# Fitting a minibinder to a Pseudomonas LytTR-type protein

The surface we are covering is the side of a helix and the strands next to it, a hydrophobic strip with charged residues along its borders. It belongs to an HTH LytTR-type domain-containing protein from an unclassified Pseudomonas, and our sequence may be just one domain of that protein.

Here is the target: MILKAYRDARFHYMNAREFAAFKADNKYLVGVTAGGREWLLQEGLTLKAIEALLPDMVRLNRGVLVKRALLTEIIRVRVGSNIAITVVTTVGNYTLARRNCVKTIVEIIEHNLRRKKARIYPLESPE

And here is the starting binder, with 67 residues and three helices: QEFSVERMSAHAEKALQDLFDFAIDDYKENGISKEELERVFKIFKKLSKYSSKAKRLFRKIEEIFSQ

Folding the sequences together gives this model.
Amino acid sequence: MILKAYRDARFHYMNAREFAAFKADNKYLVGVTAGGREWLLQEGLTLKAIEALLPDMVRLNRGVLVKRALLTEIIRVRVGSNIAITVVTTVGNYTLARRNCVKTIVEIIEHNLRRKKARIYPLESPE
Amino acid sequence: QEFSVERMSAHAEKALQDLFDFAIDDYKENGISKEELERVFKIFKKLSKYSSKAKRLFRKIEEIFSQ
């Protein structure tokens, strides 16, 4: 599927598969490529339609889809008096909706197991 | 046949605890599919070989899902 995408004061035509993530921003979607660049996408796109077309996308909340392979870990973040579950990805950190928690955690663990890693999540080694 | 065993990180064990808690809650509320249940079961079964925490949680899952 070819999408019209806006960046650097011009339109580009990009395959939807080139995006690592999709974010809702008012009436538009923003596509994020693996390098972190953001593209304003054509009007009329919905996350639901993209999710149906791209089976390698995982819905994290009502406003975010991310490629399954880019989900790295789950962290807990205090938000007021509550604890939010947050997914760390290579293209950003996103709140995980409660109804998506089991599915998303399973996706992360299965992906790490499929890659034959001994650990469930990447161990980040600070320098 | 040679075999390398690595211990699970603290992050990974915390994620397993979260998965267990969320899956049990969803199971009690009929909010988990049979496919998802089987995927959860397989994850804990596989990881029980590498973590005593995963083994304890797997035993609890076996009891709960057999009901």

Every structure and every change in binding you will hear about is computed from modelled interfaces, and none is measured.

At the outset, the binder's first helix lays Leu19 and Phe22 on the strip, while its Asp18 and Asp26 pair with target Arg76 and Arg98. From the second helix, Ile43 rests on target Val106, Ile109 and Glu110, and Arg39 reaches target Glu107 and Glu110. Each round mutates the current lead, our best design so far, and is judged against it.

## Round 1: E6W/F22Q

We begin with E6W/F22Q, and predicted affinity falls sharply. The variant has no reliable placement on the target. Binder Glu6 sits in a loop without steady contact, whereas Phe22 nestles against target Ile85, Arg98, Cys101 and Ile105. Polar glutamine is probably a poor substitute for a ring in such greasy surroundings, though the new tryptophan may contribute too.

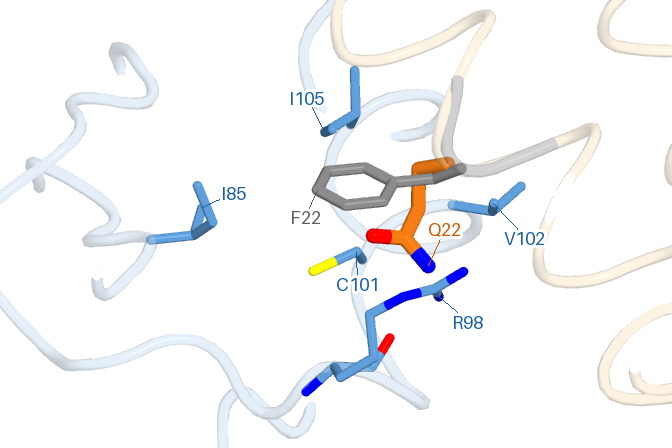
F22Q overlaid on the earlier pose near target Ile85, Arg98, Cys101 and Ile105, with the old side chain gray, the new one orange and target residues blue. The close-ups each come from a single predicted structure, whose polar contacts are dashed; a bond that most other predictions lack is treated as absent in the text.

## Round 2: E36H/V40I

Next comes E36H/V40I, which underperforms badly in silico. Both positions lie on the binder's second helix, where Glu36 grazes target Lys103 and Val40 grazes target Val102 and Val106. These light contacts hardly explain why the binding mode becomes uncertain, and we cannot separate the two mutations.

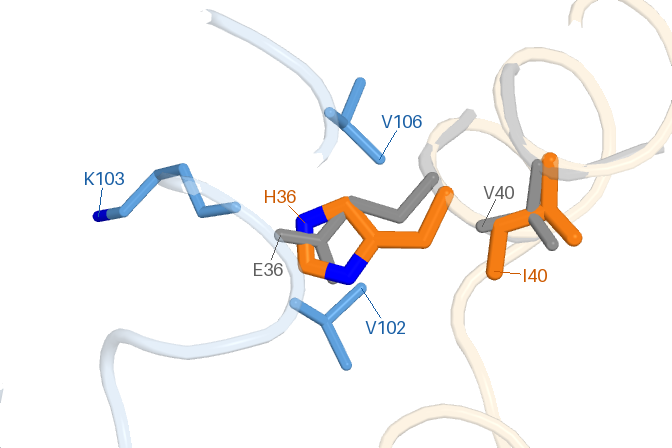
E36H/V40I overlaid on the earlier pose, beside target Val102, Lys103 and Val106.

## Round 3: S9V/R39Q

With S9V/R39Q, the modelled interface deteriorates severely, and no convincing complex emerges. Binder Ser9 is a loop residue with no regular partner. Arg39, however, leans on target Val106 and forms salt bridges with Glu107 and Glu110. Neutral glutamine cannot make those bridges, so that is the likelier source of the damage.

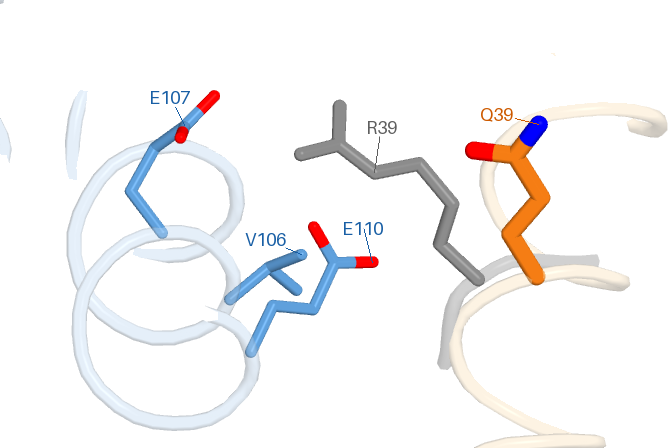
R39Q overlaid on the earlier pose, facing target Val106, Glu107 and Glu110.

## Round 4: E6W/V40W

The pair E6W/V40W is expected to hurt binding a great deal. Again, the binder finds no dependable pose. Its Val40 only skims target Val102 and Val106, and a large indole might disturb how the second helix sits there. But E6W is also present, so the cause stays open.

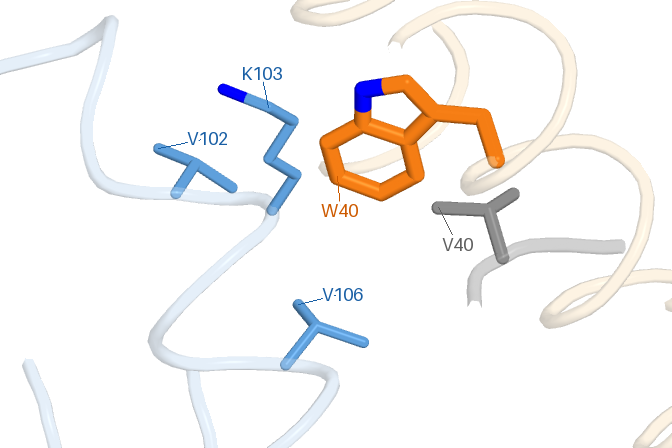
V40W with target Val102, Lys103 and Val106.

## Round 5: Q1S/D25E

Now take Q1S/D25E, which outperforms the starting design in silico. Binder position 1 has no steady contact before or after. On the first helix, Asp25 only brushes target Arg98, but Glu25 forms a salt bridge with it as the pose shifts. One extra methylene plausibly brings the carboxylate within reach. We carry both mutations forward in the current lead.

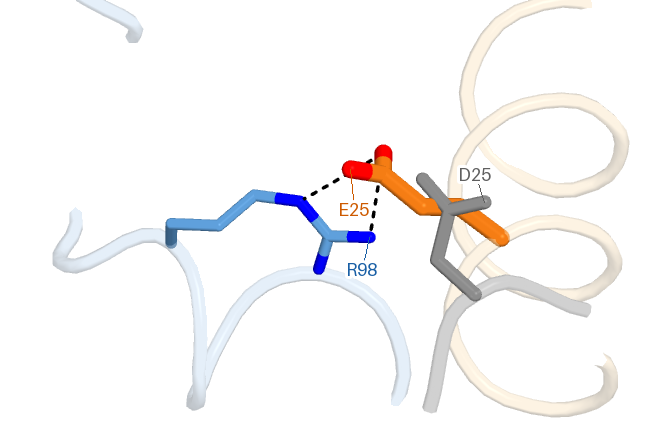
D25E beside target Arg98.

## Round 6: I32V/L47F

Predicted affinity drops steeply with I32V/L47F. In the current lead, Ile32 sits in a loop and just touches target Val102, while Leu47, on the second helix, rests against target Leu113. Both replacements are still hydrophobic, yet the variant cannot be placed with confidence. The contacts offer no clear reason.

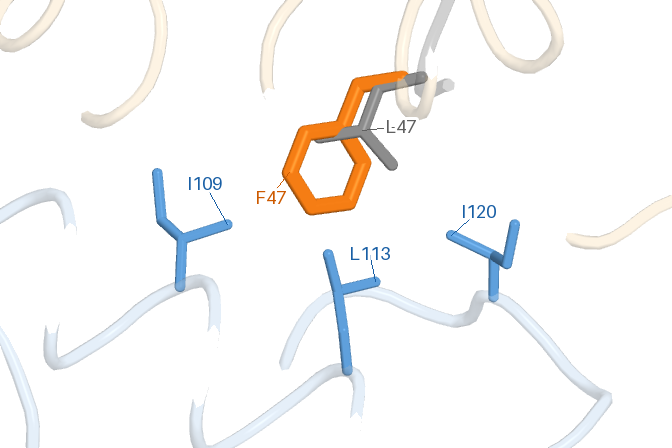
L47F overlaid on the earlier pose, near target Ile109, Leu113 and Ile120.

## Round 7: S9G/F22W/A23E/V40A

When we combine S9G/F22W/A23E/V40A, the design falls far behind in silico. No trustworthy pose remains. In the current lead, Phe22 has its hydrophobic contacts plus a backbone hydrogen bond with target Arg98, and tryptophan may not fit the same space. Binder Ala23 grazes target Val102, an unpromising neighbour for a charge. Gly9 adds flexibility and Ala40 trims a light contact, so any of the four could matter.

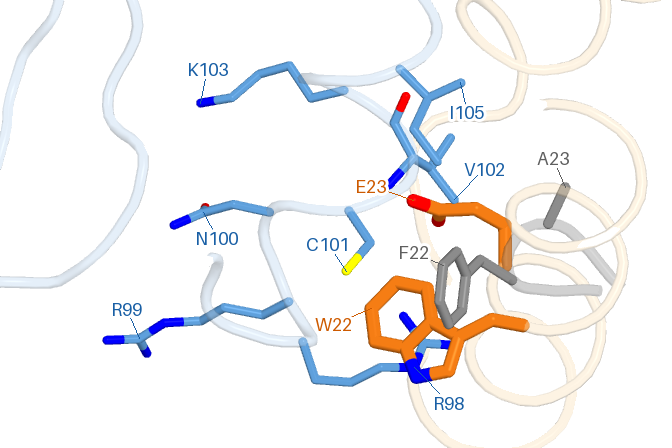
F22W/A23E overlaid on the earlier pose, near target Arg98, Cys101, Val102 and Ile105.

## Round 8: L47F/E62K

For L47F/E62K, predicted affinity is essentially unchanged, and we keep the current lead. The pose moves, and binder Phe47 now lies against target Ile109 as well as Leu113. Position 62, on the third helix, has no steady contact either way. So phenylalanine can be accommodated at 47, which casts suspicion on I32V in round 6 without proving it responsible.

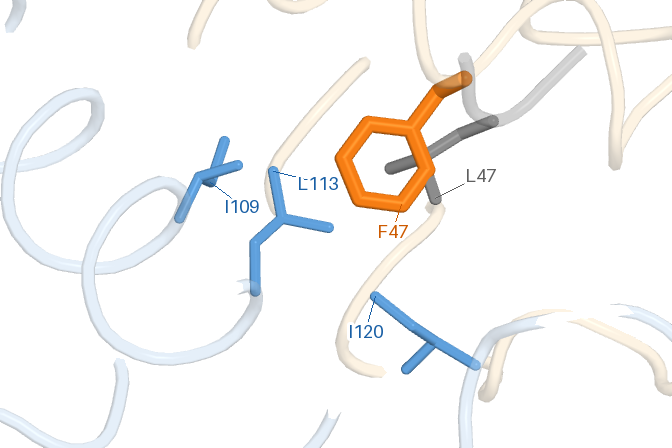
L47F among target Ile109, Leu113 and Ile120.

## Round 9: F22Q/I43Y

Under F22Q/I43Y, the modelled interface deteriorates drastically, leaving no credible arrangement. Glutamine again removes the binder's ring from target Ile85, Cys101 and Ile105. Meanwhile, a longer, more polar tyrosine replaces Ile43, which sits on target Val106, Ile109 and Glu110. Disturbing the packing of both helices is a reasonable explanation, though we cannot apportion it.

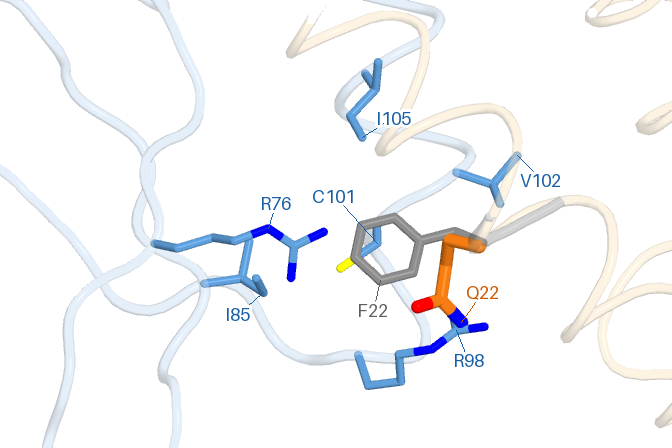
F22Q overlaid on the earlier pose, with target Ile85, Arg98, Cys101 and Ile105.

## Round 10: A12L/L16V

A12L/L16V performs about as well as the current lead in silico, and is not retained. On the first helix, Ala12 has no steady partner, whereas Leu12 meets target Ile109 and Asn112. Position 16 skims Ile109 as either residue. The binder also shifts, bringing its Leu19 onto target Ile109 and letting its Lys14 hydrogen-bond to the backbone of target Ile74. Notice that added contacts need not raise predicted affinity.

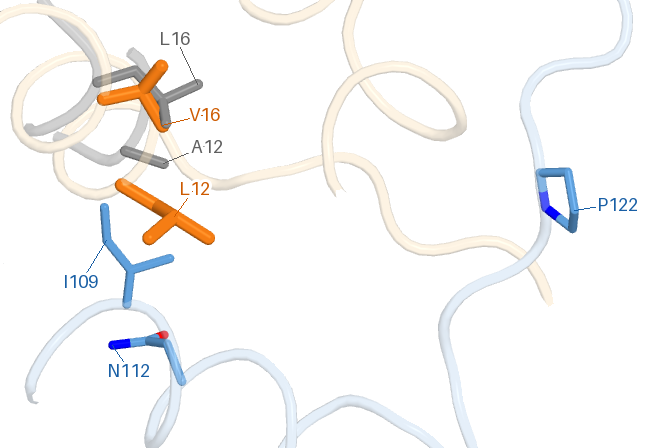
A12L/L16V near target Ile109, Asn112 and Pro122.

## Round 11: K14F/I32M

Predicted affinity holds roughly steady with K14F/I32M, so the current lead stays. Binder Lys14 lightly touches target Ile74 and Arg76, and Phe14 brushes only Arg76. In the loop, Met32 grazes target Val102 much as isoleucine does. These appear to be marginal contacts exchanged for other marginal contacts.

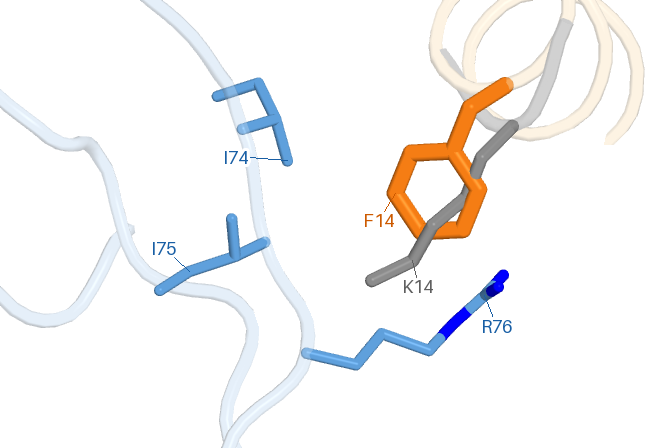
K14F beside target Ile74, Ile75 and Arg76.

## Round 12: D26V/R39K

We turn to D26V/R39K, which is expected to hurt binding severely. The pose becomes unreliable. Valine cannot keep binder Asp26's salt bridge with target Arg98. Lysine preserves the charge at 39, but lacks arginine's broad guanidinium group for engaging target Glu107 and Glu110 together. Either loss could account for the result.

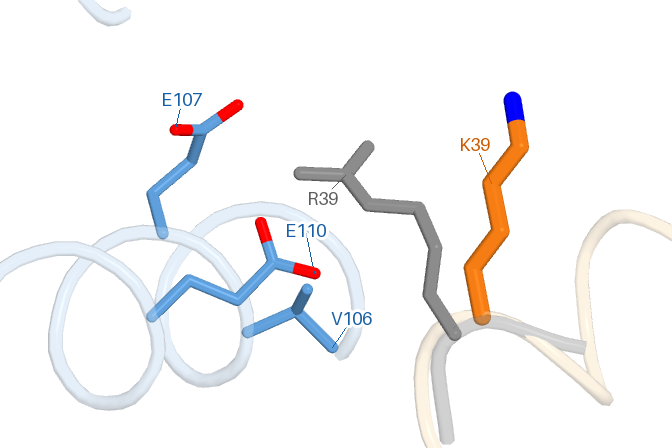
R39K overlaid on the earlier pose, opposite target Val106, Glu107 and Glu110.

## Round 13: E6P/V40T

E6P/V40T underperforms by a wide margin in silico. This time we have a shifted pose to inspect. Binder position 6 trades a faint contact with target Arg119 for faint ones with Lys117 and Leu123, and Thr40 presses more closely on target Val102 than valine does. But binder Arg39, though unmutated, loses target Val106 and both salt bridges, to Glu107 and Glu110. That indirect loss probably outweighs the local gain.

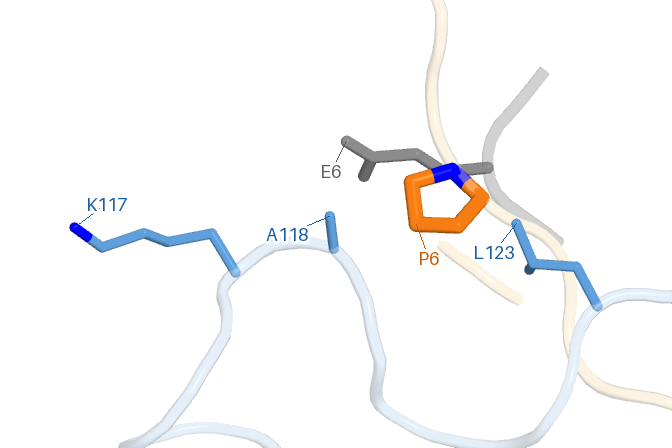
E6P near target Lys117, Ala118 and Leu123, with the old binder overlaid on the new pose.

## Round 14: E2V/H11R/K14N/R56K

With E2V/H11R/K14N/R56K, predicted affinity rises. Binder positions 2 and 56 make no steady contacts before or after, but the pose adjusts and the first helix engages the target's strands differently. Where His11 hydrogen-bonds to target Glu73, Arg11 forms a salt bridge and also lies against Ile75. Asn14 replaces lysine's glancing contacts with packing and a backbone hydrogen bond at target Arg76.

Gaining an opposite charge and removing a like charge both make chemical sense, although neither is tested alone. All four mutations enter the current lead.

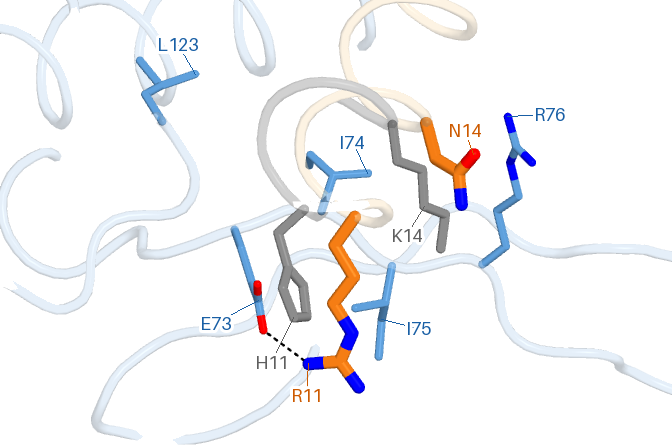
H11R/K14N alongside target Glu73, Ile74, Ile75 and Arg76.

## Round 15: E25K/R39E

The double charge reversal E25K/R39E sends predicted affinity far down, with no convincing pose. Binder Glu25 pairs with target Arg98, and binder Arg39 with target Glu107 and Glu110. In that arrangement, both replacements would face their own charge, so attraction presumably turns into repulsion on both helices.

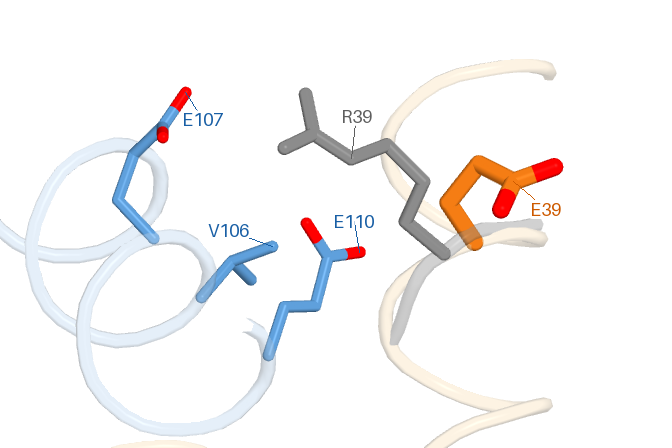
R39E overlaid on the earlier pose, next to target Val106, Glu107 and Glu110.

## Round 16: A15L/E36L

With A15L/E36L, the modelled interface improves. Binder Ala15 scarcely reaches target Ile105, but Leu15 settles against Ile74, Ile105 and Ile109. On the second helix, Glu36 only grazes target Lys103, while Leu36 covers Val102, Lys103 and Val106. Binder Asn14 stops packing against target Arg76, but the added hydrophobic burial seems to outweigh that. We keep both leucines, without knowing each one's share.

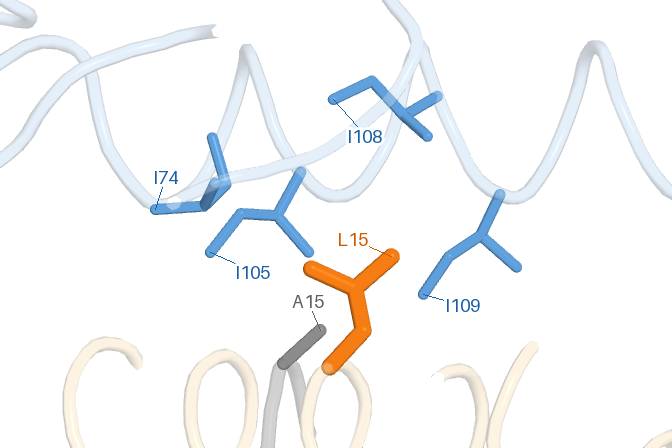
A15L among target Ile74, Ile105, Ile108 and Ile109.

## The resulting design

Our best design carries Q1S/D25E, E2V/H11R/K14N/R56K and A15L/E36L. It far outperforms the start in silico, and its interface is predicted with confidence.

Its sequence is: SVFSVERMSARAENLLQDLFDFAIEDYKENGISKELLERVFKIFKKLSKYSSKAKKLFRKIEEIFSQ

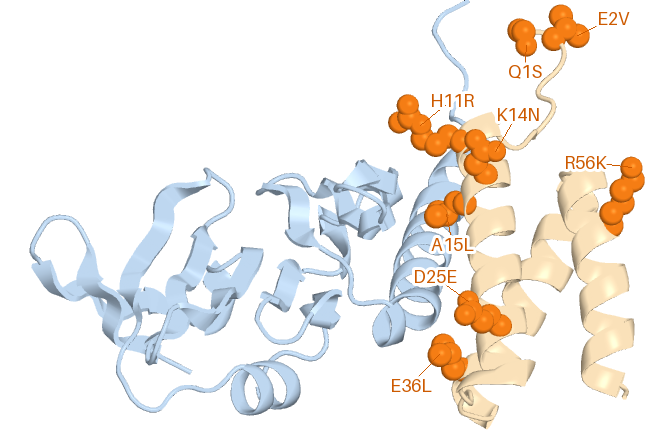
The whole final complex, with the target pale blue, the binder pale orange and side chains that differ from the start as orange spheres.

## What this target wants

The predictions favor hydrophobic cover along the target's helix. Binder Phe22 sits against target Ile85, Arg98, Cys101 and Ile105. Aliphatic side chains supply the rest: binder Leu15, Leu19, Leu36 and Ile43 together cover target Ile74, Val102, Ile105, Val106 and Ile109.

Around that strip, they favor complementary charges with enough reach. That means arginine at binder position 11 for target Glu73, and at 39 for Glu107 and Glu110. It also means acidic residues: binder Asp18 for target Arg76, and Glu25 and Asp26 for Arg98.

They argue against replacing binder Phe22, Arg39 or even the lightly touching Val40, since every variant that does so fares far worse, although always with other mutations present. They also warn against facing like charges, and against any mutation that gains a local contact while pulling Arg39 away from its partners.